The target is a transposase IS200-like domain-containing protein from Bacteroidota.

Target sequence: MKYFIPLESDKFYHIFNHAIGDETLFRNDANYSFFLKKFQEYIGPIAKTYSYALLPNHFHFLIEIKSQEVIYMHYLHLELKKSIPKVKLENELDFEKFVMQQFSNFFNSYTKSFNKRYFRKGALFMDYIRRTLISDDEYLRNMILYIHQNPIHHKFCNRPDEWRFTSYKSILFDESTFLEKEGVLKWFGDLENFIFMHKTLKEFDY

Starting antibody Fv, numbered sequentially along each chain: VH: EVQLLESGGGLVQPGGSLRLSCAASGFTFDDYSMNWVRQAPGKGLEWVSSITAGFGDTYYADSVKGRFTISRDNSKNTLYLQMNSLRAEDTAVYYCAGTKITKGMSVWGQGTTVTVSS VL: DIQMTQSPSSLSASVGDRVTITCRSSQRVGYVVNWYQQKPGKAPKLLIFVASRLHSGVPSRFRGSGSETDFTLTISGLQPEDSATYYCQQSYSGKRTFGGGTKVEIK

Here is the predicted structure of the unmutated complex.
């Protein structure tokens, strides 16, 4: 299926999903922050993050899966902490399965905490994360625009800087960030063109 | 050492053409957006044109749009400004300037003088 | 086009004084305002970027502030070498519009 392709090293992906049914993913500001913290914990070691948008019932990320060497070192780190490690050699590790397991662990961790806090049971997210391969730089730049403008498309705000839970402001200002800020700005050439290009709403087809 | 060196200025008649060059050294030229800024005698700074790093998006001041063309050759670390249909009001010192990712125009050349006179 | 209006157009002050230069944009420009210093016969030099960030090697007596439409450059403890013309510049519009300049002279 178009949205369920493997996540391969050194490739860029648009990652997105929705809450199940009529549920919300985030009920207050603390939930947004906690989601990002968990994302960094589970996904940061296996992917570089370029942009995101968090909305009440869905999310978007633009990521690049890290090299197999880096992912293998993370695998070793996790495996060697076990009481009985079963170390696979680099050429024996199923990298795509390992990466997908990190996403599963992330979503399970957030869902468990959310369910506990709000006295809920059952799934919070639709079954599998949606993902599309981004294979050309112009499309990648347009995807960054789309992600940052997503709250405007959904009528939560009128300007990219008015929604707190996108990466737009983190890239715009020289704050400490887990984002690949310099990589993002290079695709726009500089900060000034980055800001200018966000002024025109970008439409995207699925 | 970081340097930008403009060349190609001179005296030209109205309606004429001139090509400015700006040679860069001492930094990674490909990572910089490049700009032309001019200053008429006794006047302030006026932005003319820019070309971004990466995709090479181009922008022009209204006063030069359609007459001037900015370009860059990253293999030669060189910025260009092709100036056509020159007018007396284009008379100025022309500076090239580089913008690194999160800064303003942090690197400047010494300028080259263009005089448009009959 | 976005106009950048600098005030004052010129000023005269003594060594040690605190001077303030203002720049007002005709439209909201967020934080995308830079400040430049130009001495006679020389190329401009970047002082401040993104409204308030000090460029490497610029003395700490220079300070930038403001957002959206109103921006200031403050020089605390004016020095003889600060005699120059100062320009603000916005880049929010895709065009890099400069203000008219403020000439600072030492008494």
């Amino acid at each position: 299926m178009k949205y369920f392709i493997p996540l391969e090293s050194d490739k860029f992906y648009h990652i997105f999903n929705h809450a199940i049914g009529d549920e919300t993913l985030f009920r207050n500001d603390a939930n947004y922050s906690f989601f990002l913290k968990k994302f960094q914990e589970y996904i940061g070691p296996i992917a570089k993050t370029y942009s995101y948008a968090l909305l009440p019932n869905h999310f978007h990320f633009l990521i690049e899966i890290k090299s197999q060497e880096v992912i293998y070192m993370h695998y070793l780190h996790l495996e060697l902490k076990k009481s009985i490690p079963k170390v696979k050699l680099e050429n024996e590790l199923d990298f795509e399965k390992f990466v997908m397991q990190q996403f599963s662990n992330f979503f399970n961790s957030y869902t468990k905490s959310f369910n506990k806090r709000y006295f809920r049971k059952g799934a919070l997210f639709m079954d599998y994360i949606r993902r599309t391969l981004i294979s050309d730089d112009e499309y990648l730049r347009n995807m960054i625009l789309y992600i940052h403008q997503n709250p405007i498309h959904h009528k939560f705000c009128n300007r990219p800087d008015e929604w707190r839970f996108t990466s737009y402001k983190s890239i715009l200002f020289d704050e400490s960030t887990f984002l690949e800020k310099e990589g993002v700005l290079k695709w726009f050439g500089d900060l000034e063109n980055f800001i200018f290009m966000h002024k025109t709403l970008k439409e995207f087809d699925y | 050492e970081v340097q930008l060196l403009e060349s190609g200025g001179g005296l030209v008649q109205p309606g004429g053409s001139l090509r400015l060059s700006c040679a860069a050294s001492g930094f990674t030229f490909d990572d910089y957006s490049m700009n032309w800024v001019r200053q008429a005698p006794g006047k302030g700074l006026e932005w003319v044109s820019s070309i971004t790093a990466g995709f090479g998006d181009t922008y022009y001041a209204d006063s030069v749009k359609g007459r001037f063309t900015i370009s860059r050759d990253n293999s030669k670390n060189t910025l260009y400004l092709q100036m056509n249909s020159l007018r007396a009001e284009d008379t100025a010192v022309y500076y090239c300037a580089g913008t690194k990712i999160t800064k303003g125009m942090s690197v400047w050349g010494q300028g080259t003088t263009v005089t448009v006179s009959s | 086009d976005i106009q950048m209006t600098q005030s004052p157009s010129s000023l005269s002050a003594s060594v040690g004084d605190r001077v303030t230069i203002t720049c007002r944009s005709s439209q909201r420009v967020g934080y995308v305002v830079n400040w430049y210093q130009q001495k006679p016969g020389k190329a401009p030099k970047l002082l401040i970027f993104v409204a308030s960030r000090l460029h490497s090697g610029v003395p700490s007596r220079f300070r930038g502030s403001g957002s959206e439409t109103d921006f200031t450059l403050t020089i605390s403890g004016l020095q003889p070498e600060d005699s120059a013309t100062y320009y603000c510049q916005q880049s929010y519009s895709g065009k890099r519009t400069f203000g008219g300049g403020t000439k600072v002279e030492i008494k």

Every structure and binding effect described here is computed, and none is measured.

## Heavy-chain 33 and light-chain 93

Heavy-chain S33 hydrogen-bonds to target D190 and the G189 backbone, while light-chain S93 grazes target F196 and K199. What happens with S33R and S93V?

The pair is predicted to be severely damaging, and the starting design stays. No reliable complex emerges, so the cause is uncertain, but arginine may be too long for serine's place against this target loop.

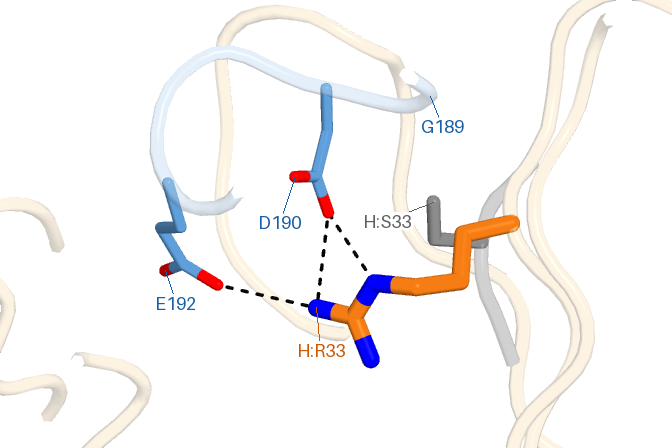
Heavy-chain S33R near target G189, D190 and E192, with the old side chain gray, the new one orange and target residues blue. Throughout, dashed lines are the polar contacts of just the one model drawn; only those that persist from model to model count as bonds in the text.

## Light-chain 30 and 31

In CDR-L1, G30 has no lasting contact and Y31 rests against target F173. How do light-chain G30L and Y31I fare?

Predicted affinity is higher, making this the best design so far. I31 keeps the F173 contact, and L30 brushes target D161, Y168, L172 and I195. Leucine may add a little hydrophobic cover that glycine cannot.

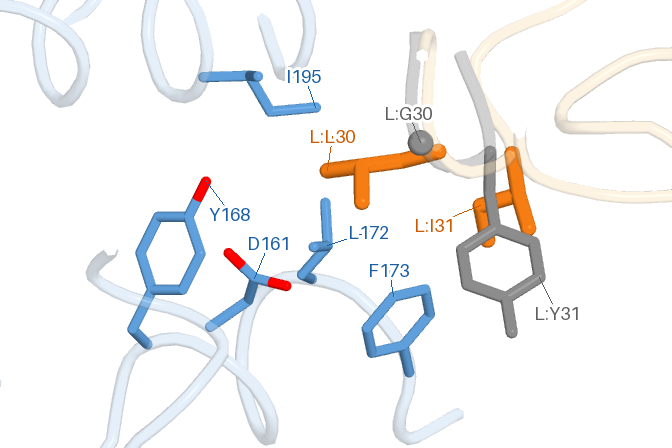
Light-chain G30L and Y31I beside target D161, Y168, L172, F173 and I195.

## Heavy-chain 52 and 54

In CDR-H2, T52 lies against target N193 and G54 skims target K186. What do heavy-chain T52W and G54N do?

This variant is predicted to bind far more weakly and is dropped. It cannot be placed on the target with confidence. Crowding by tryptophan is plausible, though the mutations are not tested separately.

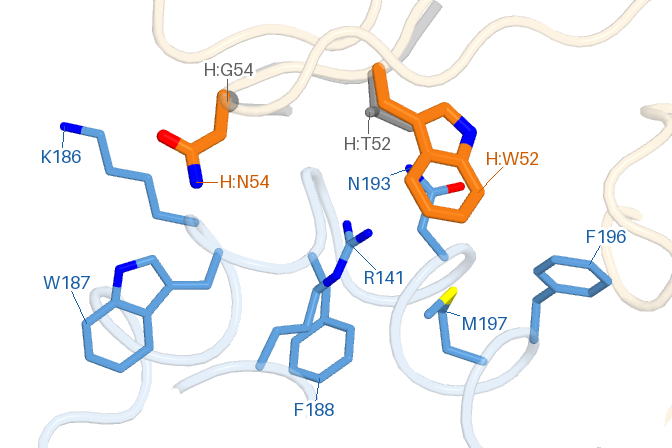
Heavy-chain T52W and G54N amid target R141, K186, W187, N193 and F196.

## Heavy-chain 55 and 59

Heavy-chain F55 covers target D137, E138 and R141, and Y59 hydrogen-bonds to target N193 and touches F196. What follows from F55L and Y59H?

They are predicted to be tolerated, without displacing the best design so far. L55 retains the R141 contact, while H59 still bonds to N193 and meets F196. The smaller side chains apparently preserve what matters most.

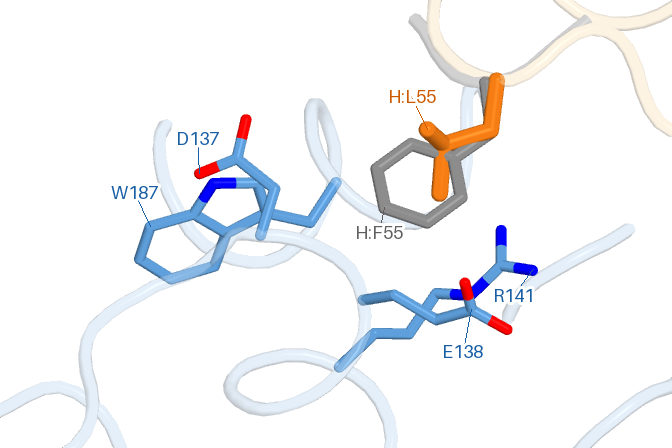
Heavy-chain F55L beside target D137, E138, R141 and W187.

## Heavy-chain 102 and light-chain 31

Heavy-chain T102 lightly touches target K181, L185 and L191, and light-chain I31 sits on target F173. How do T102N and the reversion I31Y compare?

Predicted affinity is about the same, and neither is kept. N102 settles against L191, and Y31 meets F173 as isoleucine does. This hints that L30 drove the earlier gain, although T102N clouds the comparison.

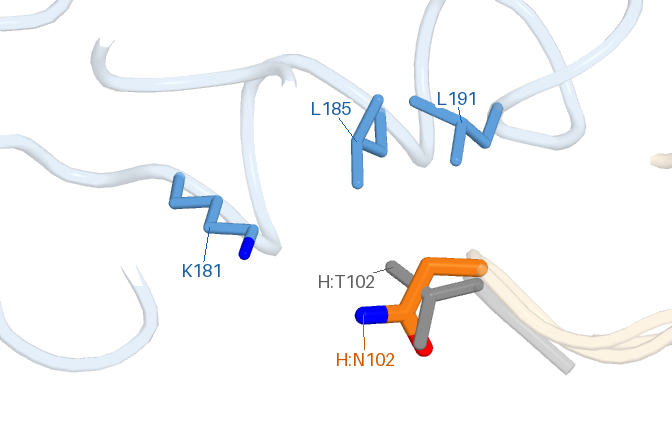
Heavy-chain T102N near target K181, L185 and L191.

## Heavy-chain 53 and light-chain 28

Heavy-chain A53 lies against target G189. Light-chain R28 forms a salt bridge with target D161 while touching the like-charged R159. What comes of A53E and R28H?

Much lower predicted affinity rules this variant out, and its binding arrangement is uncertain. Glutamate may fit poorly against the target loop, and histidine would probably give up the salt bridge.

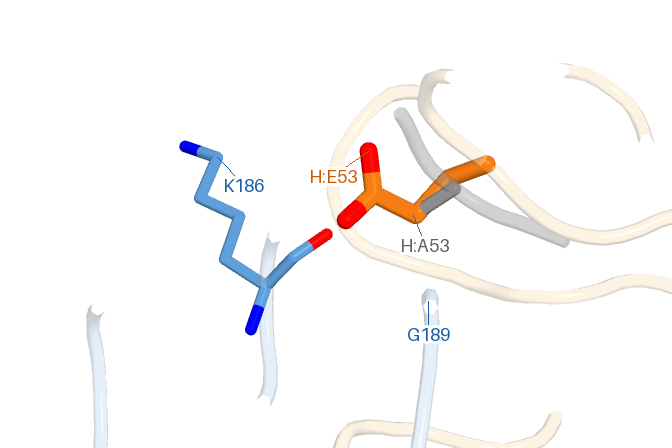
Heavy-chain A53E near target K186 and G189.

## Heavy-chain 54 and light-chain 93

Heavy-chain G54 only just reaches target K186, and light-chain S93 has glancing contact with target F196 and K199. What about G54Y and S93D?

Together they are predicted to be advantageous, giving a new best design so far. Y54 hydrogen-bonds to target D137 and lies against D137, K186 and W187, while D93 remains peripheral. The contacts point to tyrosine, whose ring and hydroxyl suit a mixed aromatic and charged patch, but neither mutation is isolated.

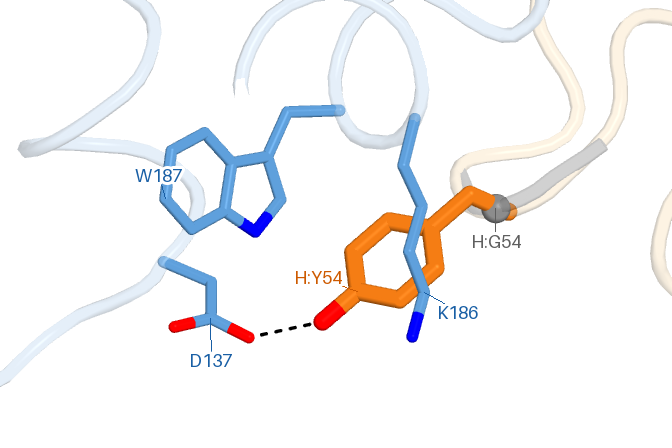
Heavy-chain G54Y with target D137, K186 and W187.

## Heavy-chain 57 and light-chain 34

Heavy-chain D57 forms a salt bridge with target R141 and a hydrogen bond with N193. Light-chain N34 hydrogen-bonds to target E192. How does the complex respond to D57Y and N34A?

The predicted effect is heavily damaging, so both are discarded. There is no trustworthy structure to inspect, but tyrosine lacks the charge to pair with R141, and alanine's side chain cannot bond to E192.

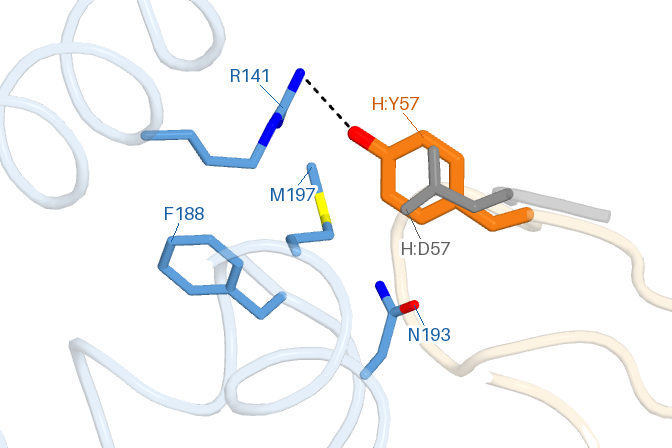
Heavy-chain D57Y among target R141, F188, N193 and M197.

## Heavy-chain 101 and 103

In CDR-H3, I101 touches target L185 and makes a backbone hydrogen bond with L191, while K103 has no consistent partner. Where do heavy-chain I101L and K103S lead?

The variant is predicted to bind more tightly and becomes the best design so far. L101 keeps those contacts and adds target E182, and S103 hydrogen-bonds to target E192. The backbones of heavy-chain T102 and G104 now bond to L191 and E192 respectively, and light-chain L30 rests on target L172. The pair seems to seat the loop more closely.

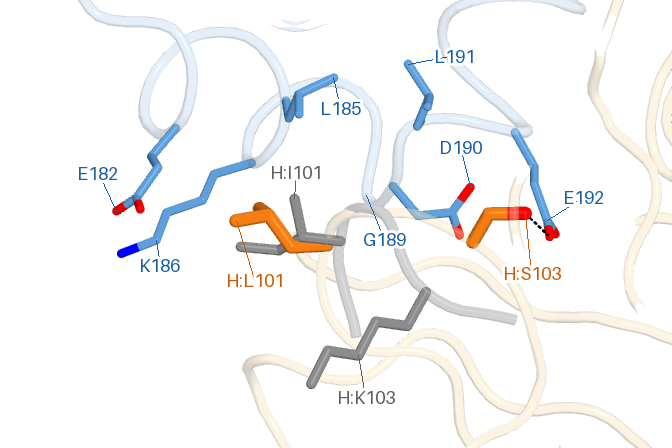
Heavy-chain I101L and K103S near target E182, L185, L191 and E192.

## Heavy-chain 59 and 103

Heavy-chain Y59 engages target N193 and F196, and S103 bonds to target E192. What is the effect of Y59W and S103T?

Predicted affinity is far lower, and the variant is rejected. W59 still bonds to N193 and touches F196, but T103 loses E192, and the backbone bonds from heavy-chain T102 and G104 disappear. Threonine's extra methyl may unseat the loop, though tryptophan could share the blame.

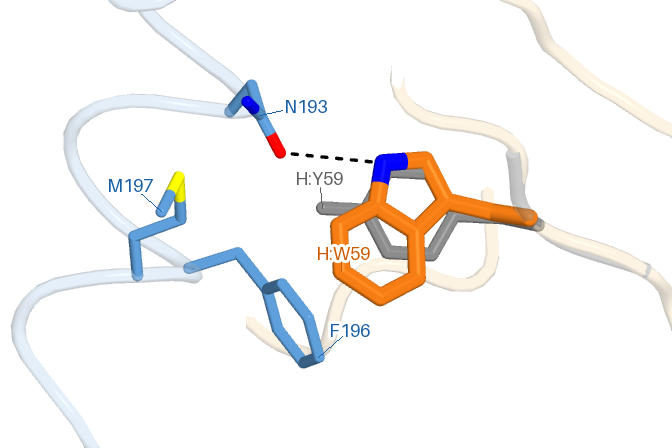
Heavy-chain Y59W beside target N193, F196 and M197.

## Light-chain 28 and 92

Light-chain R28 pairs with target D161 near R159, and Y92 leans on target I195 and K199. What do R28K and Y92F bring?

Both are predicted to be tolerated, but are not carried forward. F92 keeps tyrosine's contacts, so the hydroxyl looks dispensable. K28 loses the D161 salt bridge, suggesting that it contributes little.

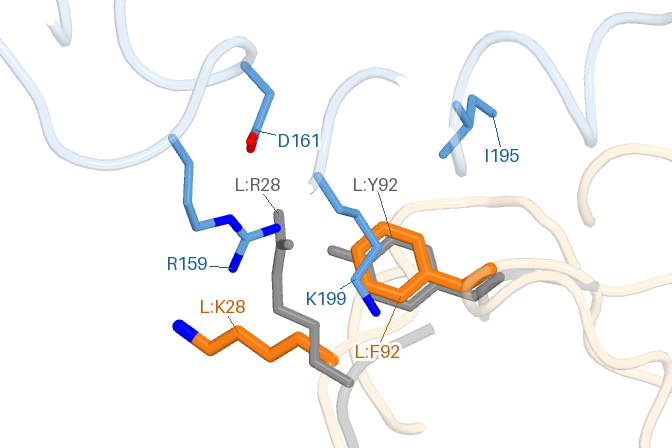
Light-chain R28K and Y92F with target R159, D161, I195 and K199.

## Heavy-chain 102 and light-chain 53

Heavy-chain T102 makes a backbone hydrogen bond with target L191, and light-chain R53 brushes target F173 and D174. How do T102E and R53F turn out?

Binding is predicted to be weaker, so the best design so far stands. E102 gains a salt bridge with target K181 but loses its backbone bond, and heavy-chain S103 and G104 release target E192. F53 merely grazes target E175. The new charge pair apparently cannot repay the lost hydrogen bonds.

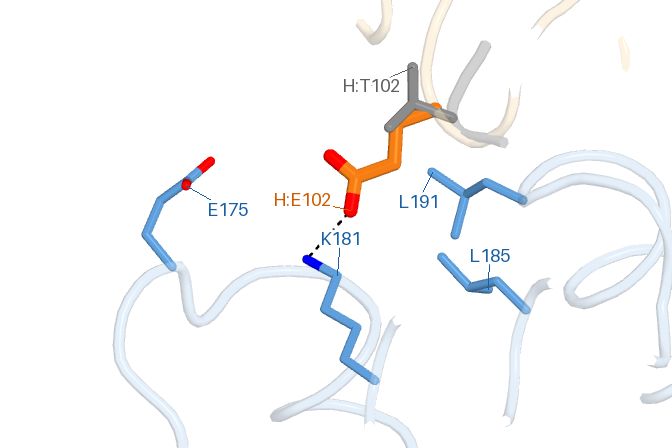
Heavy-chain T102E near target E175, K181, L185 and L191.

## Light-chain 92 and 96

In CDR-L3, Y92 contacts target I195 and K199, and R96 forms a salt bridge with target E192. What happens with light-chain Y92L and R96K?

Predicted affinity hardly moves, and neither is adopted. L92 makes only light contact, while K96 preserves the salt bridge. Charge at 96 seems to matter more than a ring at 92.

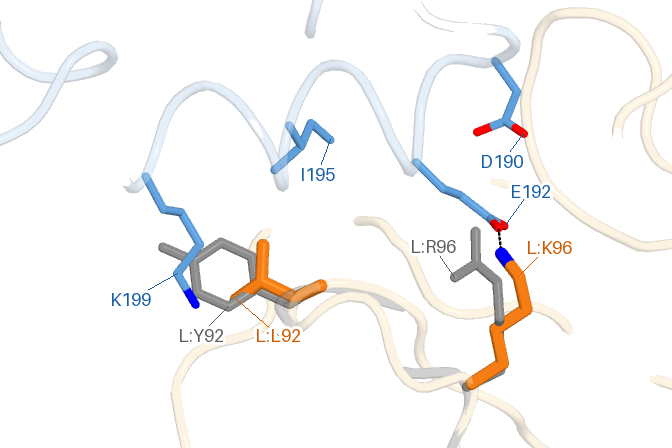
Light-chain Y92L and R96K beside target D190, E192, I195 and K199.

## Light-chain 31 and 96

Light-chain I31 touches target F173, and R96 pairs with target E192. What results from I31L and R96P?

This combination is predicted to be very damaging and is set aside. L31 still meets F173, but P96 loses the salt bridge, and the hydrogen bonds from heavy-chain T102 and S103 vanish too. Proline is the likelier cause, since it removes the charge and constrains the backbone.

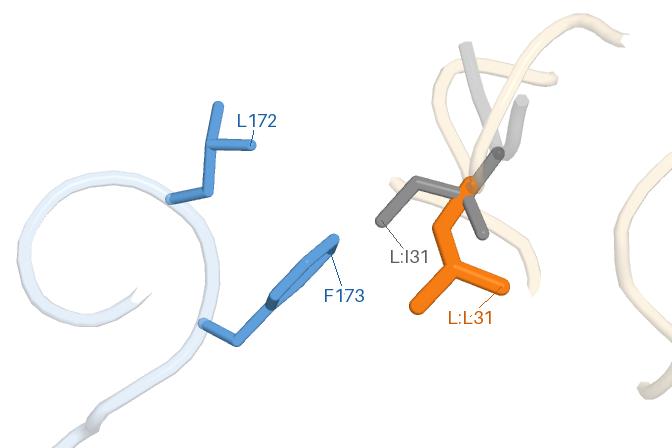
Light-chain I31L next to target L172 and F173.

## Heavy-chain 55 and light-chain 92

Heavy-chain F55 spans target D137, E138, R141 and W187, and light-chain Y92 lies on target I195 and K199. How do F55S and Y92W perform?

The variant is predicted to bind more weakly and is not kept. W92 retains tyrosine's contacts, but S55 only skims the target, and heavy-chain Y54 loses target D137 and W187. Hydrophobic bulk at 55, which leucine also offers, may support its neighbour.

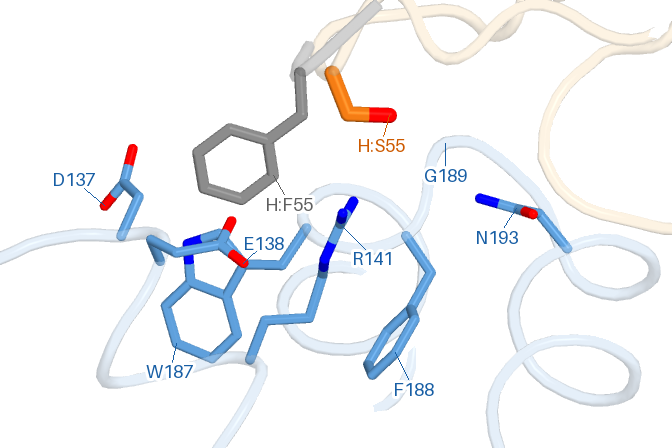
Heavy-chain F55S near target D137, E138, R141 and W187.

## What the predictions favor

The best design overall carries heavy-chain G54Y, I101L and K103S with light-chain G30L, Y31I and S93D. It is predicted to bind far more tightly than the starting design, through a confidently modelled interface.

Final sequence: VH: EVQLLESGGGLVQPGGSLRLSCAASGFTFDDYSMNWVRQAPGKGLEWVSSITAYFGDTYYADSVKGRFTISRDNSKNTLYLQMNSLRAEDTAVYYCAGTKLTSGMSVWGQGTTVTVSS VL: DIQMTQSPSSLSASVGDRVTITCRSSQRVLIVVNWYQQKPGKAPKLLIFVASRLHSGVPSRFRGSGSETDFTLTISGLQPEDSATYYCQQSYDGKRTFGGGTKVEIK

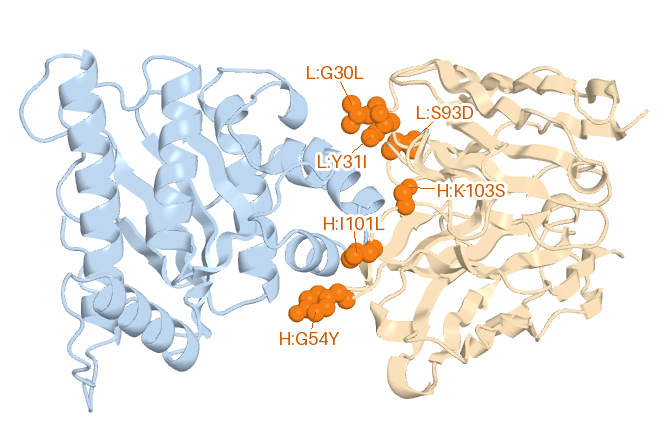
The final complex, with the target pale blue, the binder pale orange and side chains that differ from the start as orange spheres.

Mutations come in pairs throughout, so preferences at single positions are inferences. The predictions chiefly favor surrounding target E192 with polar partners: serine at heavy-chain 103, light-chain N34 and S91, and a positive charge at light-chain 96. Nearby, heavy-chain L101 and T102 hold the backbone of target L191.

In CDR-H2, they favor tyrosine at 54 against target D137 and W187, a sizeable hydrophobic residue at 55, aspartate at 57 for target R141, and tyrosine or histidine at 59 for target N193. Light-chain 30 and 31 suit hydrophobic side chains facing target L172 and F173, and light-chain 92 appears to accept aromatic residues or leucine.

The predictions argue against bulky replacements at heavy-chain 33, 52 and 53, against stripping polar partners from target R141 and E192, and against any mutation that loosens the hydrogen bonds of CDR-H3, even in exchange for a new salt bridge.